# Editing a minibinder against a Gordonia HNH endonuclease

The target was an HNH endonuclease from Gordonia, possibly just one domain of it.

Target sequence: MLGEHSTPITAPDDGNGNGNGNGNGNGHPRPSGLIVVTNRGPAPPADPTGHGGHQHPPPGAWTYAPSARLRNQILHSDHTCRYPLCSRPSHECELDHLVKFDHADPSAGGWTVALNLIPLCTPDHHRKHQALWTPTMHTDRTITWHNPTTGQDITTHPR

Starting binder: GSFIIMNKEDARETYKKNKKKYDALVERDYKGDDSPATLEKIAQYEVILIYLLQEYFPEEDLQ

Here is the predicted structure of the unmutated complex.
């Protein structure tokens, strides 16, 4: 899972250099004591296990169907289907697990937690399972979608 | 061409027009009217729509 996009810098005024990178290195935020950034990259990727960063399962994490409270939390954050190029209202969507839920051993699969769930309308739920676009969730619910056939990426944000 | 340099308002109208056609194709594909030609058209619209989003609406979510 990618963990970071470049990070960087806190000198706000001239962004001159504009390139907060002099152009090189891409994506290695290891600025130990270096310039810290104004123009930050996206939040880090969510826990790739699908546990949402939880060390202990919150209530309902090992139950496939999200509770009404969890569903409402997600619909409040995400007002539309989160698949690329879709604008269907999220209240018309089902919640999809990004890391698959394991029905035989829920502790071992993706958990039913906010950072492992997105609203998808029925057509887009179908398209996601065809692996046409593959998502990476971030801790702020930004999602980067990658199309492995075309190499395209697109980022969607909650709301 | 007109699709290369346009003002933001024209880009928004172009996005809406192409998005409507794209949505119809996705719906046909879901209903089983898929063919290699249909899938290729869907991919072509995705290229156009993503270009418009990224070039003219980088801070907006027009999904």

None of these binders was made or assayed, so every structure and every effect on binding is a prediction.

## Round 1

Y22->H + I50->V changed both binder helices. Y22, in the first, lay against the target's L85, and I50, in the second, against L85 and W133. The pair was predicted to stabilize the complex and became the parent. H22 only grazed L85 and R127, while V50 settled against the target's W133, Q152 and I154. The binder's V47 backbone also gained a hydrogen bond to Q152. Smaller side chains may have eased the fit, though neither edit was tried alone.

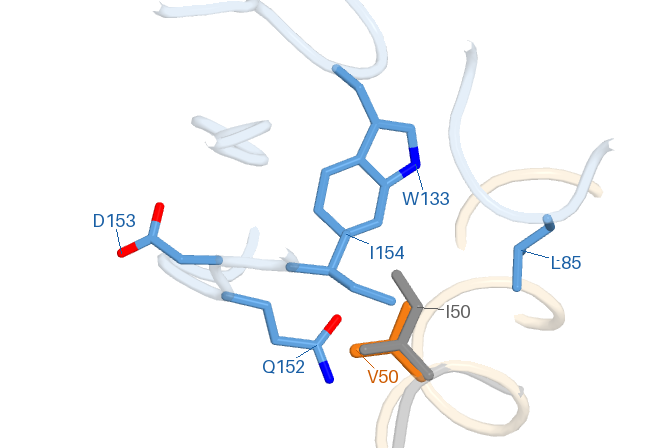
I50->V beside the target's L85, W133, Q152, D153 and I154, with the old side chain gray, the new one orange and target residues blue. Here and below, any dashes link polar atoms that lie close in one sampled model; a bond that most other predictions lack is treated as absent in the text.

## Round 2

V26->K replaced a first-helix valine that rested on the target's R127. The variant was superior by the score and was carried forward. K26 formed a salt bridge with the target's D124, which probably outweighed its nearness to the positive R127. The binder shifted, and its D29 took over from E46 in pairing with R127.

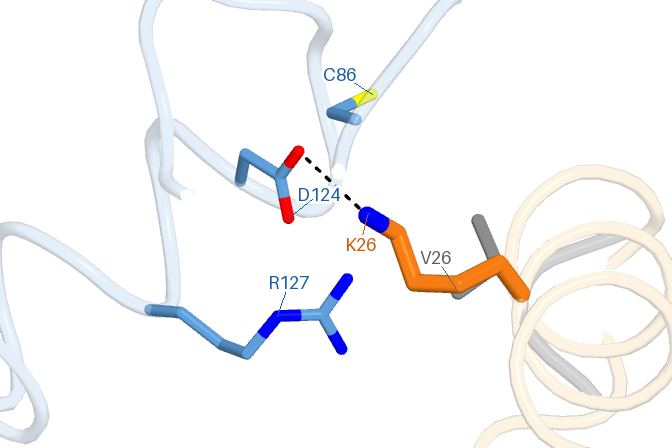
V26->K with the target's C86, D124 and R127.

## Round 3

E59->D shortened a residue in the binder's tail that had no lasting target contact. The score was essentially unchanged, and the parent stayed. D59 found no steady partner either. The binder moved and lost K19's hydrogen bond to the target's L85 backbone, apparently at little cost.

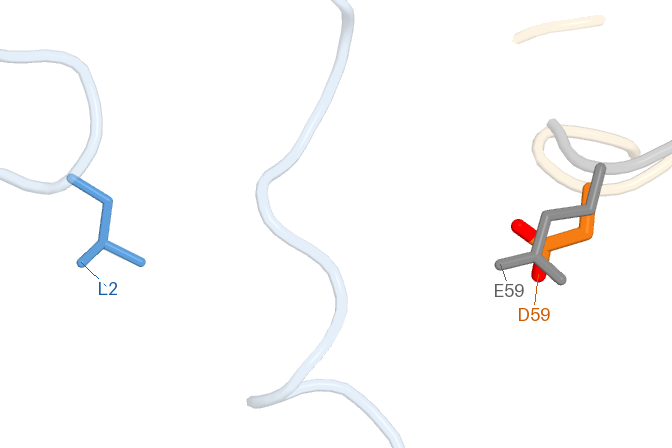
E59->D with the target's L2.

## Round 4

In F3->Y + K19->R + D61->Y, F3 had no steady partner, first-helix K19 touched the target's L85 and hydrogen-bonded to its backbone, and tail residue D61 paired with the target's R159. The set was predicted to destabilize the complex and was dropped. Y3 stayed free, R19 kept the lysine's contacts, and Y61 lay on the target's T155. Losing the salt bridge may have contributed.

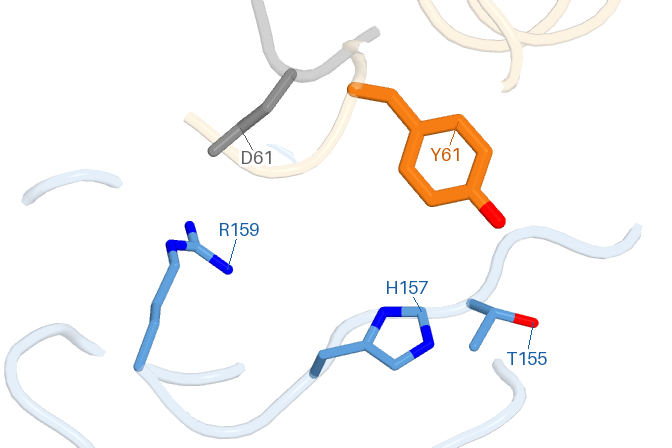
D61->Y with the target's T155, H157 and R159.

## Round 5

H22->K + Y30->E + D61->E altered the histidine now resting on the target's L85, a first-helix tyrosine covering R88 and P123, and the partner of R159. This variant was far inferior by the score. The binder sat differently, with K22 hydrogen-bonded to the L85 backbone, E30 pairing with R88 and touching P123, and E61 still bridging to R159. Polar contacts perhaps could not replace the packing of two rings.

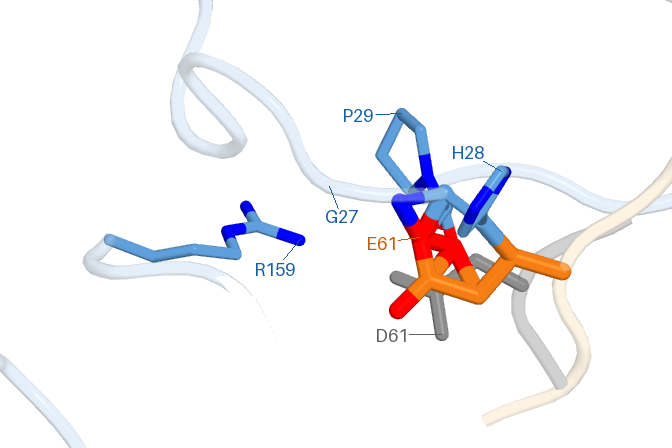
D61->E with the target's G27, H28, P29 and R159.

## Round 6

I42->V trimmed a second-helix residue lying against the target's R127. It proved inferior to the parent by the score. V42 still touched R127, but the binder shifted, and its E46 paired with R127 while nearing the target's negative D124. Isoleucine's extra carbon may have helped to seat the helix.

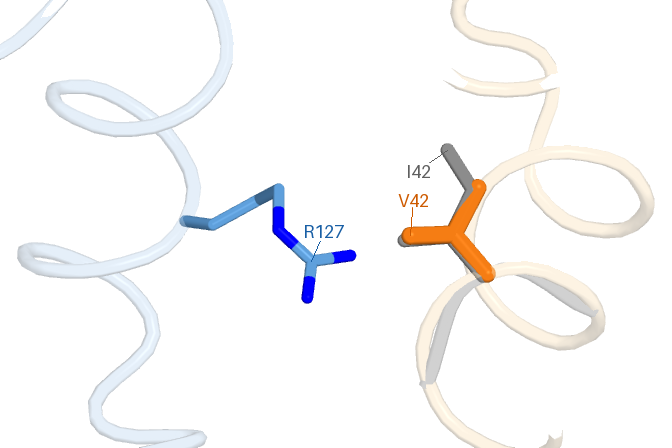
I42->V with the target's R127.

## Round 7

E46->A cut back a second-helix glutamate that leaned on the target's L85 and W133 and hydrogen-bonded to the latter. The edit was predicted to destabilize the complex severely. A46 hardly reached L85, W133 or I154, and the binder adopted another orientation. Alanine was probably too short to fill this site.

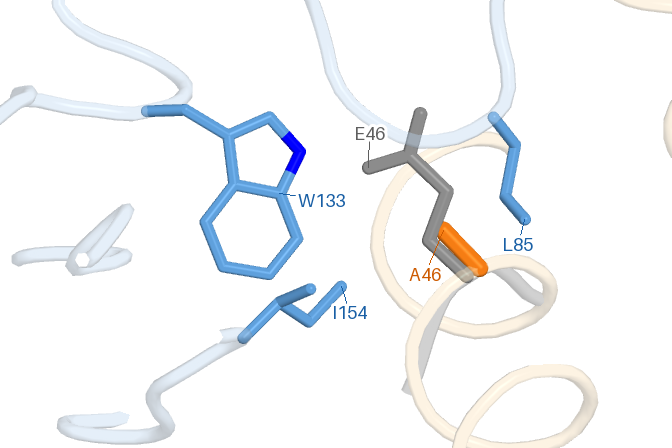
E46->A with the target's L85, W133 and I154.

## Round 8

K26->V + A37->E + D61->Y replaced the partners of the target's D124 and R159, along with a second-helix alanine that had no steady contact. By the score, the result was much inferior. V26 returned to R127, E37 stayed free, and Y61 touched the target's I154. The binder's H22 left L85, and its E27 lost a salt bridge to the target's R88. Giving up the lysine that helped in round 2 likely explained part of the decline.

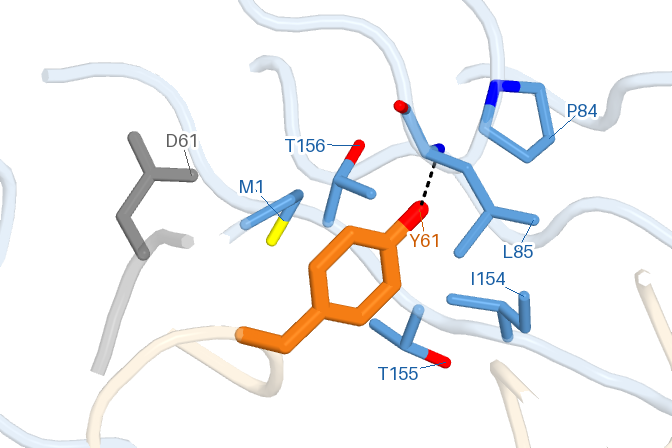
D61->Y with the target's M1, P84, L85, I154, T155 and T156.

## Round 9

V50->L enlarged the residue nestled against the target's W133, Q152 and I154. A large destabilization of the complex was predicted. L50 touched L85, W133 and I154, but the binder shifted, its E46 lost W133, and its K19 lost the hydrogen bond to L85. Leucine, longer and branched farther from the backbone, seemed to crowd a site suited to valine.

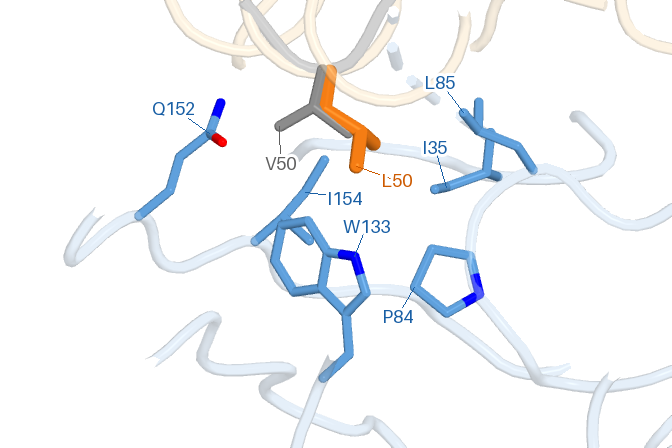
V50->L with the target's I35, P84, L85, W133, Q152 and I154.

## Round 10

Y15->M + H22->D changed two first-helix residues, Y15 brushing the target's L85 and H22 resting on it. The pair was far inferior by the score. The binder could not be placed reliably, so its new contacts were unknown. Putting a charge beside a nonpolar leucine was one plausible cause.

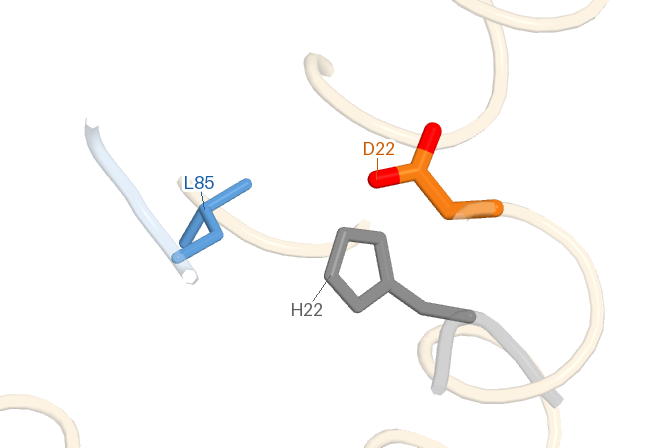
H22->D with the target's L85.

## Round 11

D29->E + Y30->W enlarged neighbors in the first helix. D29 touched the target's P123 and paired with R127, while Y30 covered R88 and P123. Together the edits were predicted to stabilize the complex, giving a new parent. E29 kept the aspartate's contacts, and W30 extended to the target's E92, suggesting that a broader ring suited this surface. As the binder shifted, its K26 reached the target's C86 and its E46 drew near D124.

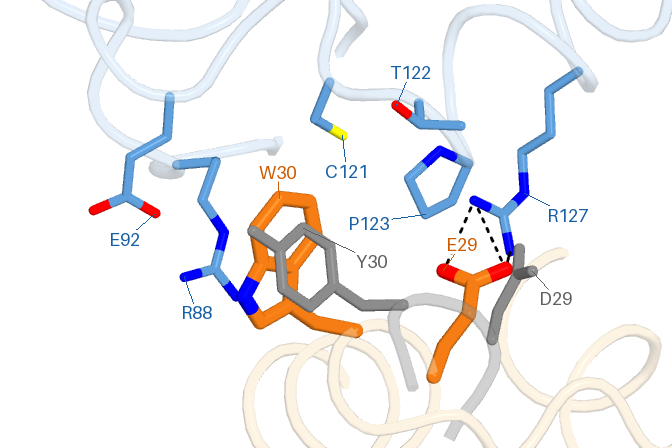
D29->E + Y30->W with the target's R88, E92, C121, T122, P123 and R127.

## Round 12

I42->V + L49->F altered second-helix residues lying on the target's R127 and L85, respectively. This pair was predicted to destabilize the complex greatly. Both replacements kept those partners, but the binder's K19 and H22 came away from L85. V42 had already been unfavorable alone, and the bulky F49 may also have displaced the first helix.

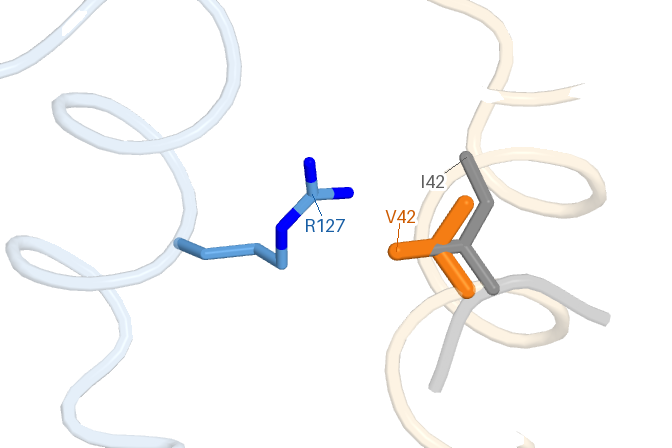
I42->V with the target's R127.

## Round 13

W30->Y + D61->Y replaced the ring spanning the target's R88, E92 and P123, and an aspartate that now only skimmed R159. The score rated the variant inferior. Y30 no longer reached E92, Y61 touched the target's V36 and H157, and the binder's I42 left R127. This fitted a preference for tryptophan at 30, without isolating it.

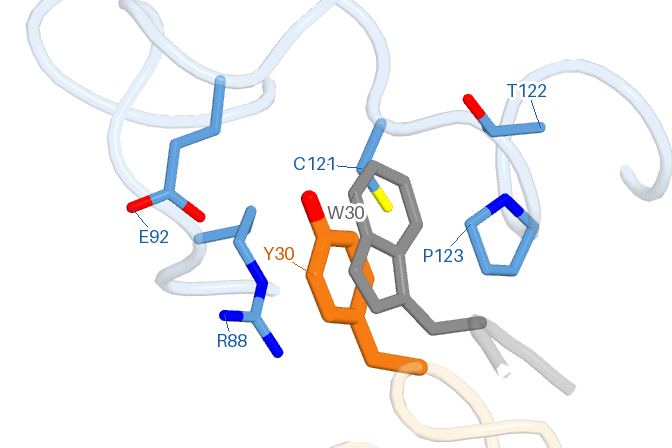
W30->Y with the target's R88, E92, C121, T122 and P123.

## Round 14

V47->I lengthened a second-helix residue that touched the target's T150 and hydrogen-bonded through its backbone to Q152. Predicted stability was about the same, and the parent was retained. I47 kept both contacts, so the site apparently had room for the extra carbon but little use for it.

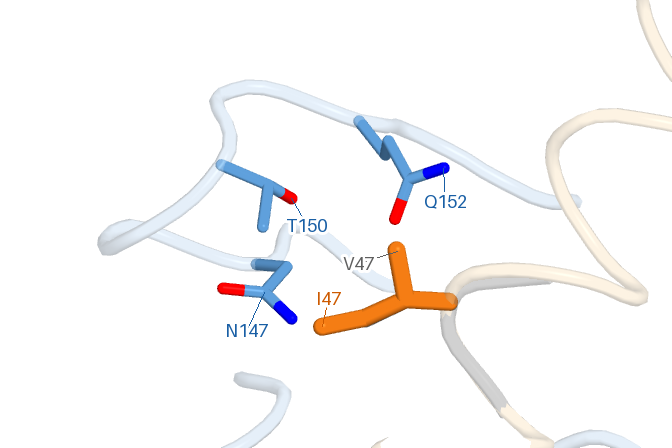
V47->I with the target's N147, T150 and Q152.

## Round 15

L39->I reshaped a second-helix residue in faint contact with the target's R127. Variant and parent were comparable by the score, so L39 stayed. I39 had no steady partner, suggesting that the faint contact had mattered little.

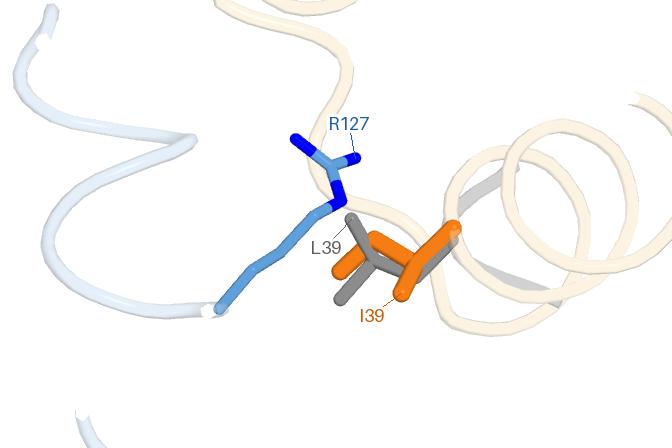
L39->I with the target's R127.

## Round 16

H22->L exchanged the ring resting on the target's L85 for an aliphatic side chain. The edit was predicted to be neutral and was not kept. L22 also lay on L85, although the binder's K26 lost touch with C86. Either uncharged side chain seemed able to cover the leucine.

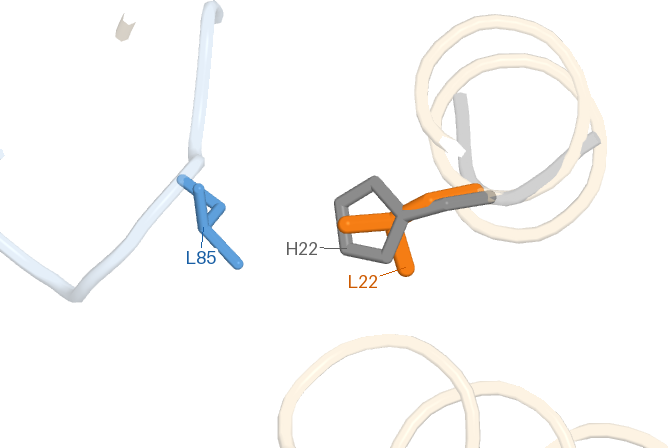
H22->L with the target's L85.

## Round 17

S2->L + F3->Y + N7->S changed the binder's N-terminal loop, where none of these residues had a steady partner. The score hardly moved, leaving the parent in place. L2 brushed the target's I9, Y3 brushed its P8, and S7 stayed free. Such glancing contacts probably added little.

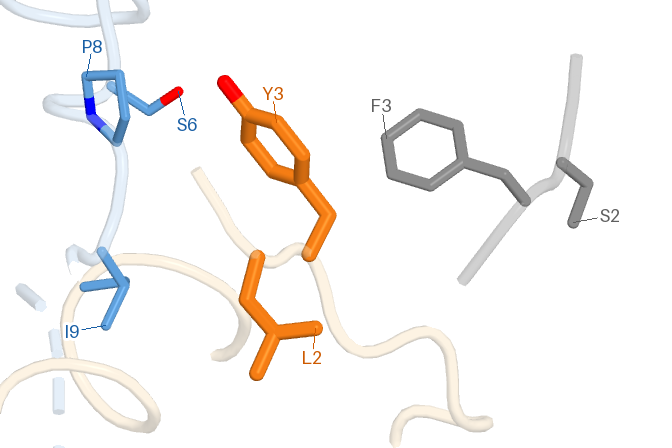
S2->L + F3->Y with the target's S6, P8 and I9.

## Round 18

E46->Q + D61->Y + L62->K changed the second helix and tail. E46 touched the target's L85, hydrogen-bonded to W133 and sat near D124; D61 skimmed R159; L62 had no steady partner. The combination was superior by the score and was adopted. Q46 kept the L85 contact without the like-charge encounter or the W133 bond, and Y61 was free. The binder's K62 lay on the target's H157, and its Q63 gained contact with T156 and a backbone hydrogen bond to H157, while K19 lost its bond to L85. Relieved repulsion and a better-anchored tail were both plausible reasons.

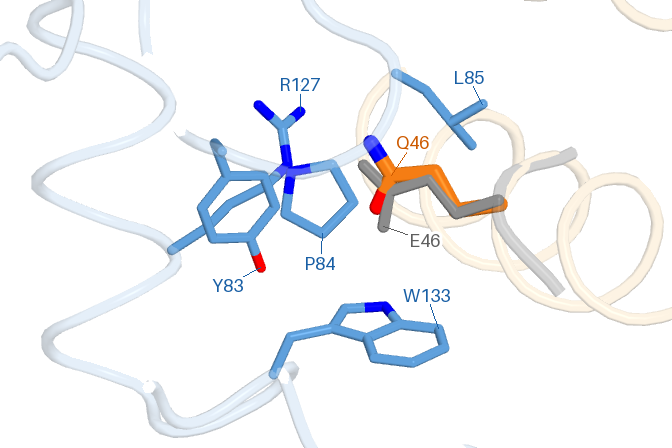
E46->Q with the target's Y83, P84, L85, R127 and W133.

## What the target wants

The best design combined the edits of rounds 1, 2, 11 and 18. It was far superior to the start by the score, with a confidently predicted interface.

Final binder: GSFIIMNKEDARETYKKNKKKHDALKEREWKGDDSPATLEKIAQYQVILVYLLQEYFPEEYKQ

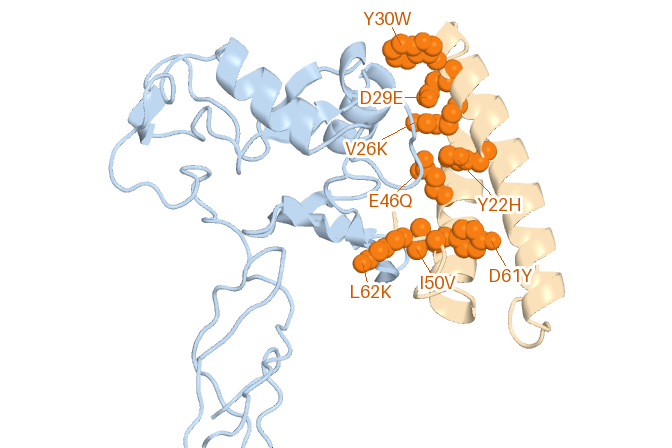
The final complex, with the target pale blue, the binder pale orange and side chains differing from the start as orange spheres.

The predictions favored surrounding the target's L85 with the binder's K19, H22, Q46, L49 and Q63. Position 22 accepted histidine or leucine. Position 46 seemed to need reach more than charge, and position 50 a compact valine against the target's W133, Q152 and I154.

Around the target's P123, they favored lysine at binder position 26 for D124, acids at 27 and 29 for R88 and R127, a broad tryptophan at 30, and isoleucine at 42 against R127. Along the target's Q152 to H157, the binder's V47, Q54 and Q63 supplied hydrogen bonds involving backbone atoms.

The clearest things to avoid were valine at 42, alanine at 46 and leucine at 50, each unfavorable alone. Charges at 22, glutamate at 30 and phenylalanine at 49 were suspect, but appeared only alongside other edits.